The site on YhhL, an uncharacterized Escherichia coli protein, poses a problem of mixed chemistry. Its helices present mostly aliphatic and aromatic side chains, interrupted by polar groups, so a binder has to cover a greasy surface without leaving those groups buried and unpaired.

Target sequence: MLINIGRLLMLCVWGFLILNLVHPFPRPLNIFVNVALIFTVLMHGMQLALLKSTLPKDGPQMTTAEKVRIFLFGVFELLAWQKKFKVKK

The starting design was a 91-residue minibinder that met the site with two helices: SPEKEAKVFAIDILMEVIKFEAGFQAFILKLAAEEAKKAVEKTFKKNGKESKIEAAKKAIDKALEIGIPIMEKLTEEAIENLEELKQYLLN

This is the structural model for those sequences.
């Protein structure tokens, strides 16, 4: 339940950032929000790349759907992934 | 081994990226809430719902008061799990 709240709040973040692209806020806010969008994309991209680098090379590969979810939801999807794949043996 | 060292390094960087982004996300949500309150005031005045403006603003503030600590807790859980993985690889 709590992870879905994190996912929802992340969608609110994306909605706010994307809204500025469609209907730009007045300066200087629109510039700040554009920079924030670029930063968010970079941070989530880095999270995805770093997570991939921790996976075994001979293990299962991440599906496209899993990659999209991690990019979209960042740490909240990482936590969901962690709970799903708890250490066994 | 070089592979274990690379994974430990990636985990360390991932933890720092997550910590930094958590604060940034909270700041963006606070900005979004302020803009949402402005939009509420403008829309409700235009639609004759002026008496409901303050309640709507309080609901937005309350959503952040509840939501941001939840996000911080989830972020801390993810970091703790990464630290455990790091210690497993080091041992």
């Amino acid at each position: 339940m709590l992870i879905n709240i994190g996912r929802l709040l992340m969608l609110c973040v994306w909605g706010f950032l994307i809204l500025n692209l469609v209907h730009p806020f007045p300066r200087p806010l629109n510039i700040f929000v554009n920079v924030a969008l670029i930063f968010t994309v970079l941070m989530h991209g880095m999270q995805l790349a770093l997570l991939k680098s921790t996976l075994p090379k001979d293990g299962p590969q991440m599906t496209t759907a899993e990659k999209v979810r991690i990019f979209l939801f960042g740490v909240f999807e990482l936590l969901a992934w962690q709970k799903k794949f708890k250490v066994k043996k | 081994s070089p592979e274990k060292e690379a994974k430990v390094f990636a985990i360390d960087i991932l933890m720092e990226v997550i910590k930094f982004e958590a604060g940034f996300q909270a700041f963006i949500l606070k900005l979004a809430a302020e803009e949402a309150k402005k939009a509420v005031e403008k829309t409700f005045k235009k639609n004759g719902k002026e008496s409901k403006i303050e309640a709507a603003k309080k609901a937005i503030d309350k959503a952040l008061e509840i939501g941001i600590p939840i996000m911080e807790k989830l972020t801390e859980e993810a970091i703790e799990n990464l630290e455990e993985l790091k210690q497993y690889l080091l041992n």

All structures and binding effects were computed from modelled interfaces, and none was measured. Each mutant was made from, and compared with, the best design so far, called the incumbent.

## Mutant 1: E35Q/T43A/F44L

In the binder's first helix, Glu35 lay against target Phe16 and Leu29, while Thr43 and Phe44 had no lasting contact with the target. The mutant was predicted to be indistinguishable from the incumbent and was not kept. Gln35 held the same partners, suggesting that this contact did not depend on charge.

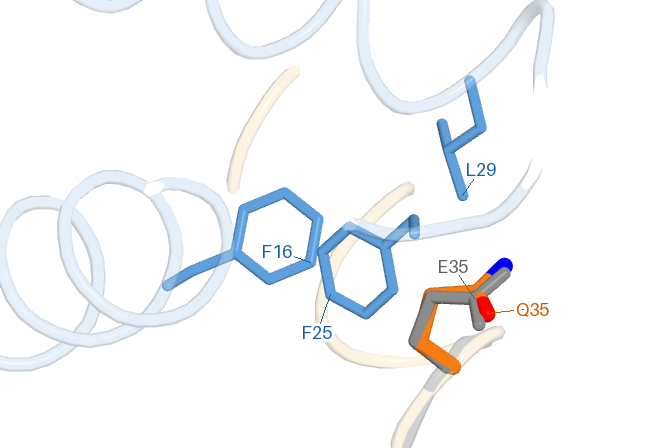
E35Q near target Phe16, Phe25 and Leu29, with the old side chain gray, the new one orange and target residues blue. Throughout, dashed lines are the polar contacts of just the one model drawn; only those that persist from model to model count as bonds in the text.

## Mutant 2: V17Y/Q25V

Earlier in that helix, binder Val17 touched target Gln47, and binder Gln25 touched target Met10. Predicted affinity turned out lower. Tyr17 reached target Met43, Met46 and Gln47 and hydrogen-bonded to the Met43 backbone, but Val25 only grazed the target. Either crowding by the ring or the short reach of valine may have outweighed the new bond.

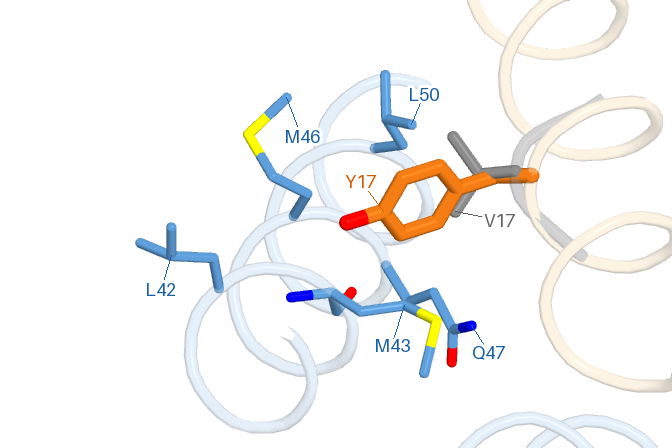
V17Y beside target Met43, Met46 and Gln47.

## Mutant 3: L14W/A32W/T75L

Binder Leu14 rested on target Gln47 and Leu50, Ala32 faced target Phe16, and Thr75, in the second helix, brushed target Val75 and Phe76. The variant lost a great deal of predicted affinity. It could not be placed reliably on the target, so no contacts explain the loss, although two tryptophans may have been too bulky.

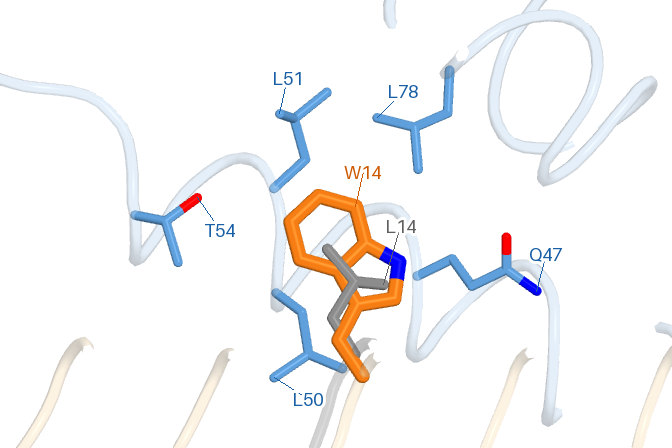
L14W among target Gln47, Leu50, Leu51, Thr54 and Leu78.

## Mutant 4: L31I/E35F

Binder Leu31 and Glu35 shared target Phe16 and Leu29, and Leu31 also met target Phe32. Binding was predicted to be about the same, and the incumbent stayed. Both new residues let go of Leu29, while Phe35 picked up target Phe25, perhaps an even exchange of nonpolar surface.

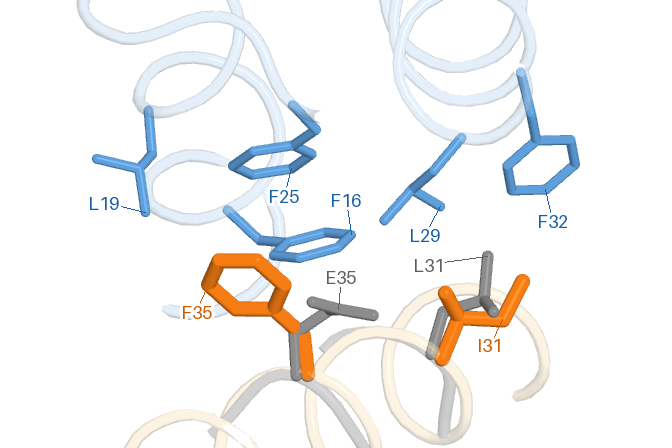
L31I/E35F near target Phe16, Phe25, Leu29 and Phe32.

## Mutant 5: L14F/E21I/A32F

Binder Glu21 touched target Met43 and hydrogen-bonded to target His44 and Gln47. Leu14 still met target Gln47 and Leu50, and Ala32 target Phe16. Computed affinity turned out far lower. The two phenylalanines added nonpolar contacts, but Ile21 kept only Met43 and lost both hydrogen bonds. Stranding the target's polar pair was a plausible cause, though the added rings may also have contributed.

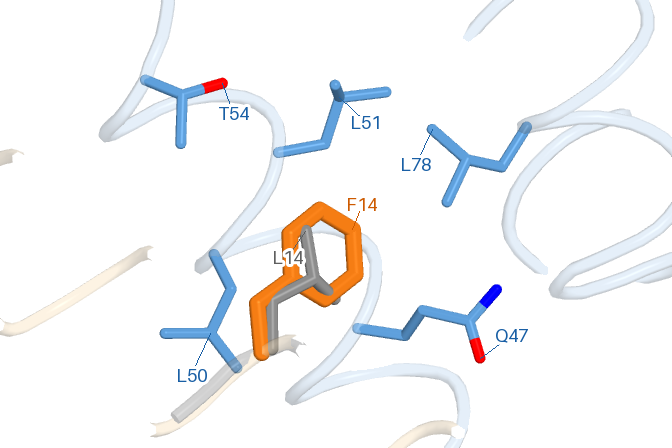
L14F among target Gln47, Leu50, Leu51 and Leu78.

## Mutant 6: I28L/E35Q

Binder Ile28 sat on target Val13 and Phe16, and Glu35 on target Phe16 and Leu29. The variant gained slightly in predicted affinity and became the incumbent. Leu28 kept Val13 but traded Phe16 for target Ala36, and Gln35 added target Phe25. E35Q had brought no gain in mutant 1, hinting that leucine's shape helped, but neither mutation was tested alone.

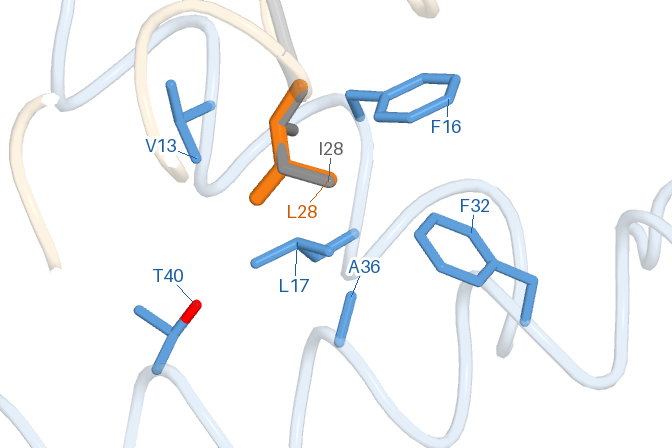
I28L near target Val13, Phe16 and Ala36.

## Mutant 7: L14W/E77Y

Binder Leu14 now contacted target Gln47, Leu50 and Leu51. In the second helix, Glu77 touched target Leu79 and formed a salt bridge with target Lys83. The mutant was flagged as probably far looser in predicted binding. Trp14 shifted from Gln47 toward target Thr54 and Leu78, and Tyr77 kept Leu79 without the salt bridge. Bulk at position 14, the missing charge, or both could have been responsible.

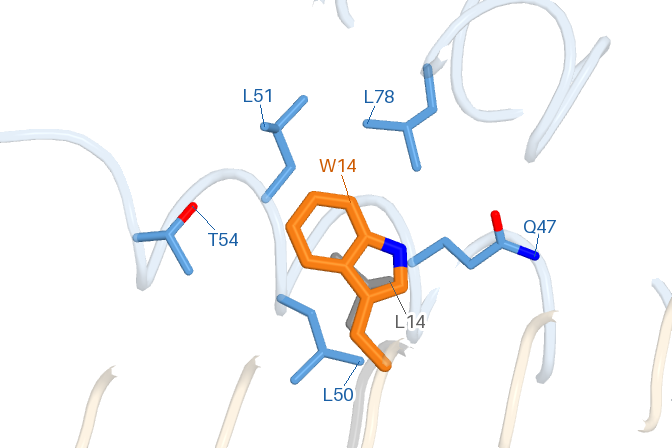
L14W beside target Leu50, Leu51, Thr54 and Leu78.

## Mutant 8: T75L/A78N

Binder Thr75 skimmed target Val75 and Phe76, while Ala78 lay on target Leu79 and made a backbone hydrogen bond with target Gln82. Modelled affinity fell sharply. Leu75 found no stable partner. Asn78 hydrogen-bonded to Gln82 and the Val75 backbone, but binder Glu77 lost its salt bridge and binder Asn81 its bond to Gln82. The larger residue at 78 may have disturbed its neighbours.

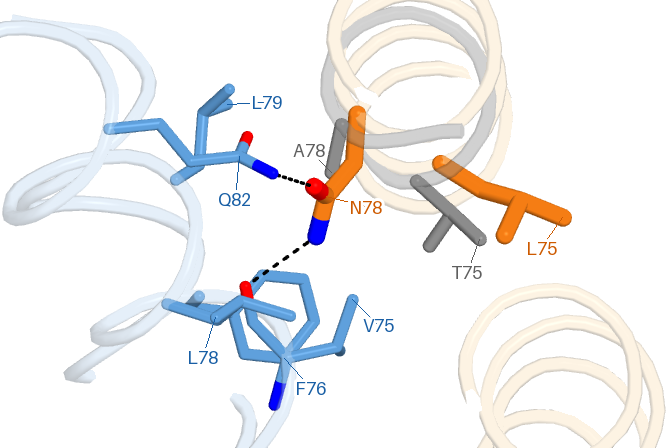
T75L/A78N near target Val75, Phe76, Leu79 and Gln82.

## Mutant 9: E21D/L85Q

Binder Glu21 bridged target His44 and Gln47 while touching Met43, and binder Leu85 had no regular partner. The variant gained predicted affinity and became the incumbent. Asp21 preserved all those interactions, Gln85 lightly touched target Thr54, and binder Gln25 gained a hydrogen bond to target Thr40. A shorter acidic side chain may have let the helix settle better, although L85Q could share the credit.

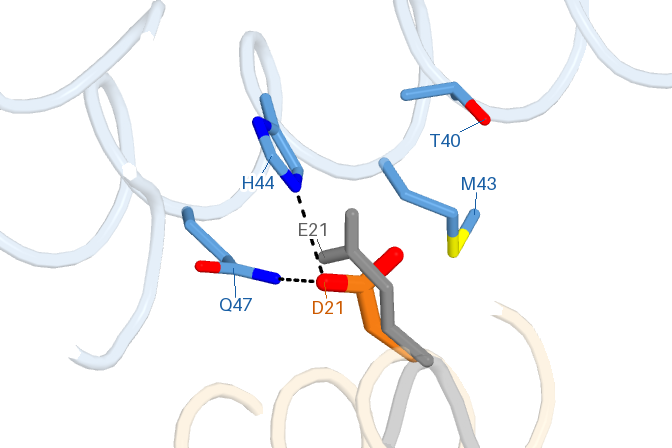
E21D facing target Thr40, Met43, His44 and Gln47.

## Mutant 10: L74M/N81S/Q85Y

Binder Leu74 nestled among target Leu2, Ile3, Phe76 and Leu79. Asn81 hydrogen-bonded to target Gln82 and Lys86, and Gln85 grazed target Thr54. The prediction was for much looser binding. Met74 exchanged Leu79 for target Gly6, Ser81 lost Lys86, and the salt bridge from binder Glu77 disappeared. New contacts from Tyr85 to target Thr54 and Phe85 apparently could not make up for these losses along the second helix.

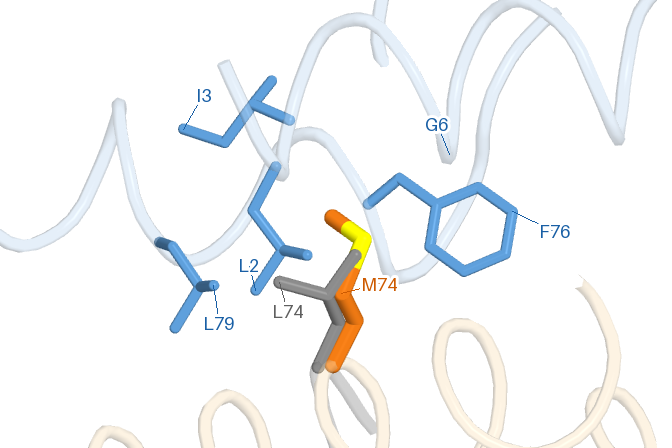
L74M among target Leu2, Ile3, Gly6, Phe76 and Leu79.

## Mutant 11: S51G/E76K

Neither Ser51 nor Glu76, both in the binder's second helix, engaged the target. Predicted affinity was essentially unchanged, and the incumbent remained. The replacements also stayed off the interface, which probably explains why even a charge reversal mattered little.

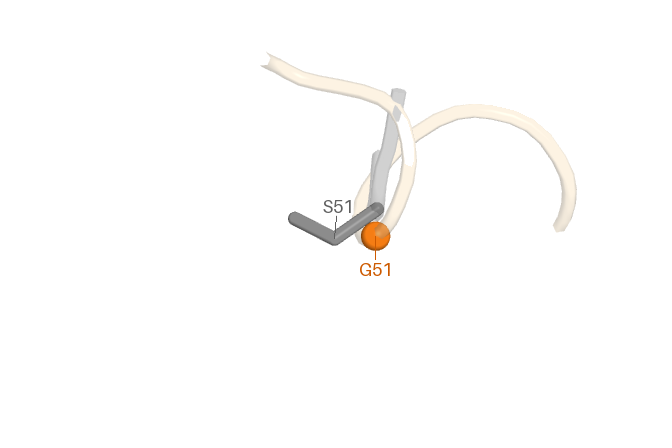
S51G, with no target residue close enough to draw.

## Mutant 12: I13L/I68L

Binder Ile13 leaned on target Leu50, whereas Ile68 lay outside the interface. The variant kept its predicted affinity and was not adopted. Leu13 still met Leu50, as might be expected of a similar nonpolar side chain. New polar contacts from binder Glu3 and Lys7 brought no evident benefit.

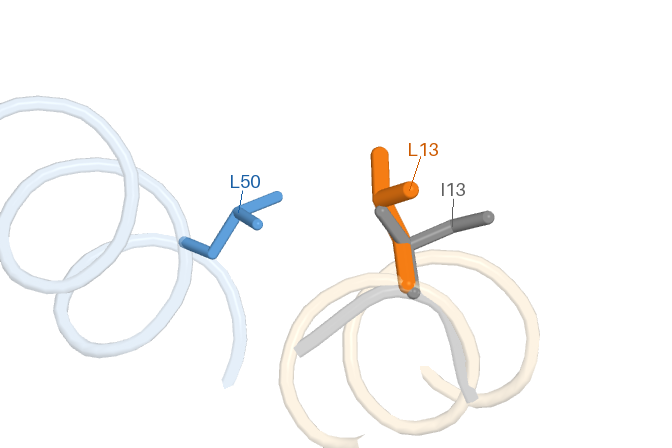
I13L beside target Leu50.

## Mutant 13: G67T/N81L

Binder Gly67 scarcely reached target Leu9, and Asn81 bonded to target Gln82 and Lys86. In the prediction, the mutant was probably indistinguishable from the incumbent, which stayed. Thr67 settled on Leu9, and Leu81 touched Gln82 without the hydrogen bonds. Added packing may have offset their loss, or they may have been worth little.

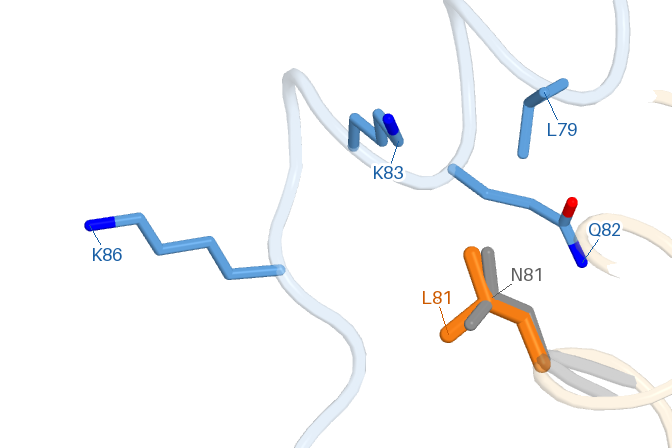
N81L near target Gln82 and Lys86.

## Mutant 14: N47E/S51E

Asn47 and Ser51 flanked the turn between the binder's helices, clear of the target. Computed affinity turned out about the same, so neither mutation was kept. Both glutamates lacked target partners and presumably faced solvent.

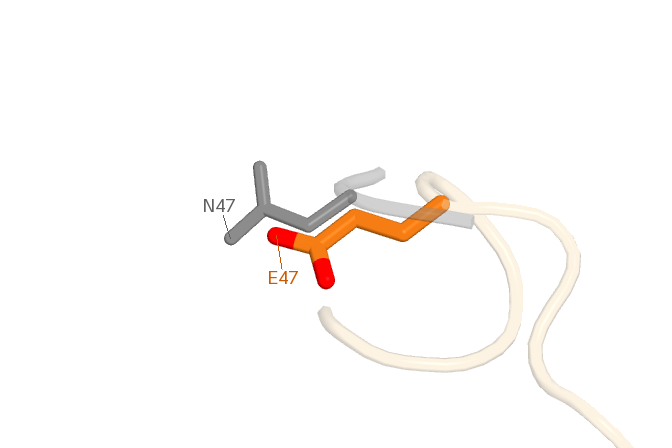
N47E, with no target residue within drawing range.

## Mutant 15: F24H/E84W

Binder Phe24 covered target Phe32, Ala36 and Phe39, and Glu84 formed a salt bridge with target Lys86. The variant lost a little predicted affinity. His24 gave up Phe32 but hydrogen-bonded to target Thr40 and the Ala36 backbone, while binder Gln25 lost its own bond to Thr40. Trp84 made no lasting contact. The new bonds seemingly fell short of replacing the lost packing and charge pair.

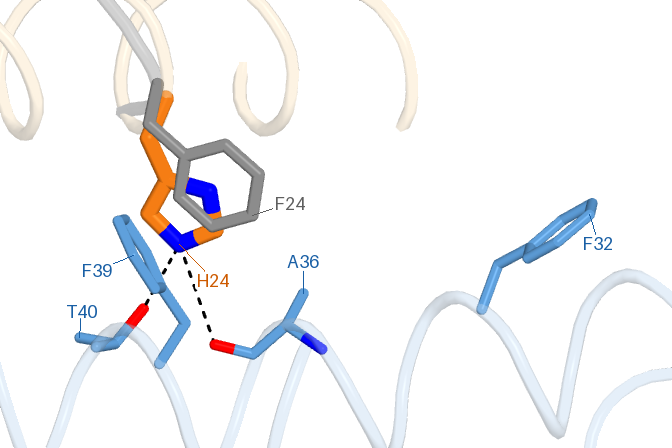
F24H near target Phe32, Ala36, Phe39 and Thr40.

## Mutant 16: F24V/F27I/Q87E

Binder Phe24 spanned target Phe32, Ala36 and Phe39, Phe27 also met Phe32, and Gln87 had no partner. Predicted binding was about level with the incumbent, which was retained. Val24 held only Phe39, and Ile27 kept Phe32. Binder Leu28 gained target Phe16 and Leu17, possibly compensating for the smaller side chains.

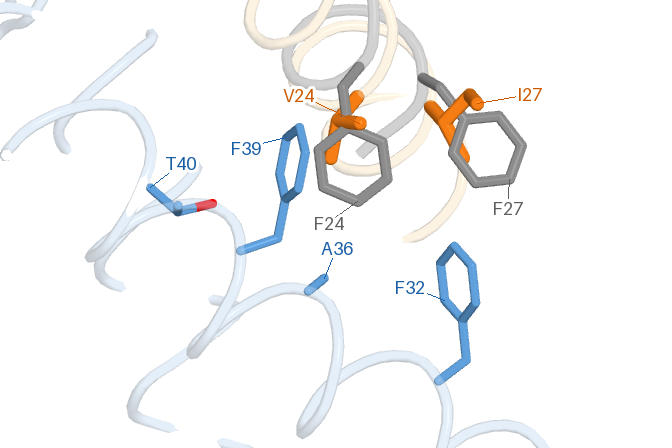
F24V/F27I beside target Phe32, Ala36 and Phe39.

## Mutant 17: F20I/S51G/A55E

Binder Phe20 lay against target Phe39, while Ser51 and Ala55 were off the interface. Predicted affinity turned out slightly higher, and this mutant became the incumbent. Ile20 only brushed Phe39, and Gly51 and Glu55 had no target partners, so the contacts did not explain the gain.

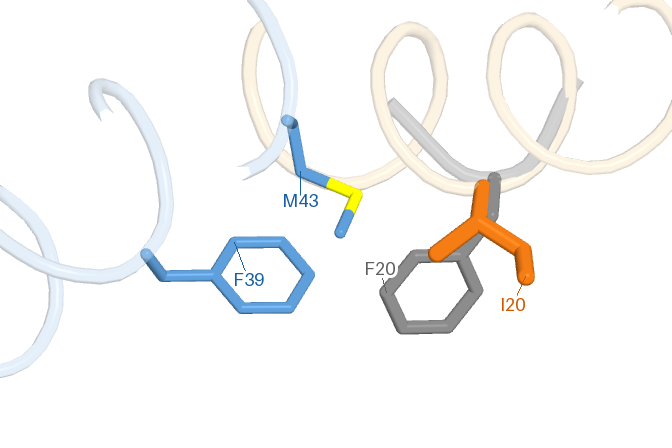
F20I near target Phe39 and Met43.

## Mutant 18: Q35E/E76D

Binder Gln35 touched target Phe16, Phe25 and Leu29, and Glu76 had no target partner. The variant kept its modelled affinity and was not carried forward. Glu35 lost Phe25 and Asp76 remained unengaged, again suggesting little preference between acid and amide at position 35.

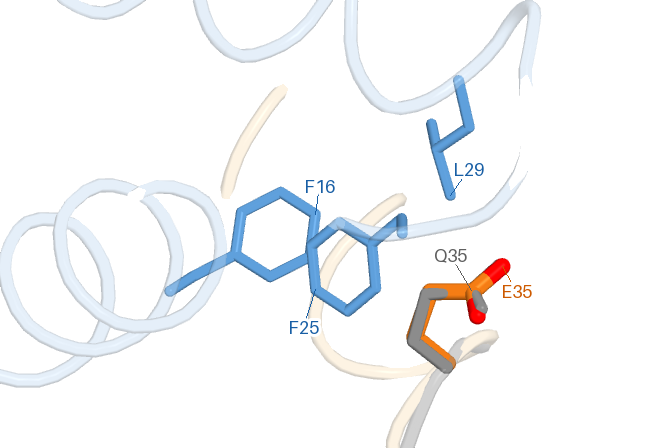
Q35E beside target Phe16, Phe25 and Leu29.

## Mutant 19: F24L/L31K

Binder Phe24 contacted target Phe32, Ala36 and Phe39, and Leu31 contacted target Phe16, Leu29 and Phe32. Binding was predicted to be slightly looser. Leu24 retained only Phe39, and Lys31 only Phe16. Since a smaller residue at 24 had been tolerated in mutant 16, a charge on this nonpolar patch was the likelier cause, though it was not isolated.

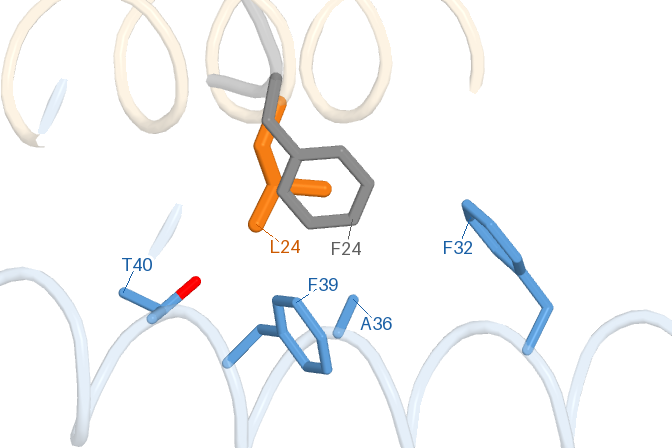
F24L near target Phe32, Ala36 and Phe39.

## The resulting design

The best design overall was mutant 17: SPEKEAKVFAIDILMEVIKIDAGFQAFLLKLAAEQAKKAVEKTFKKNGKEGKIEEAKKAIDKALEIGIPIMEKLTEEAIENLEEQKQYLLN

It carried F20I/E21D/I28L/E35Q/S51G/A55E/L85Q, had a confidently modelled interface, and was predicted to bind far better than the starting design.

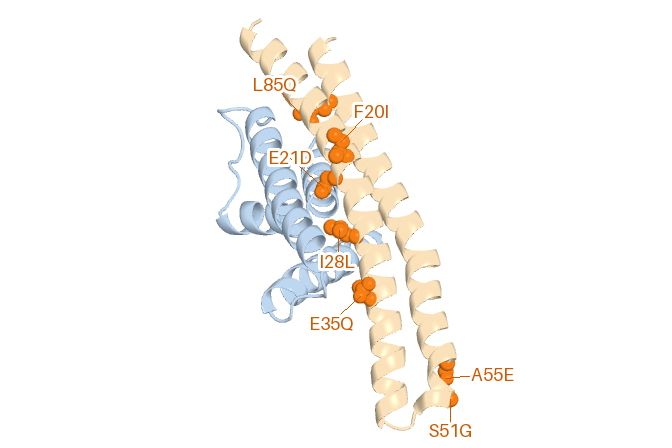
The final complex, with the target pale blue, the binder pale orange and side chains that differ from the start as orange spheres.

## What the target wants

The predictions favored a long nonpolar face with a few well-placed polar groups, although every preference was inferred from combined mutations. On the binder's first helix, they favored an acid at 21, aspartate in the best design, to pair with target His44 and Gln47, supported by binder Gln25 bonding to target Thr40. Around these, modest nonpolar side chains carried the packing: binder Leu14, Val17, Leu28, Leu31 and Ala32. Phenylalanine gave the broadest nonpolar coverage at 24, though valine was tolerated. On the second helix, the favored arrangement was Leu74 in the target's hydrophobic cluster, a small Ala78, and Glu77 paired with target Lys83.

Binder positions 13, 27 and 35 accepted substitutions, as did several outside the interface. The predictions disfavored mutants that put aromatic bulk at 14, 17 or 32, removed the acid at 21, or disturbed the region from 74 to 78, and more mildly those with histidine at 24 or lysine at 31. Extra contacts did not rescue these designs, so the predictions favored preserving the existing fit over enlarging side chains.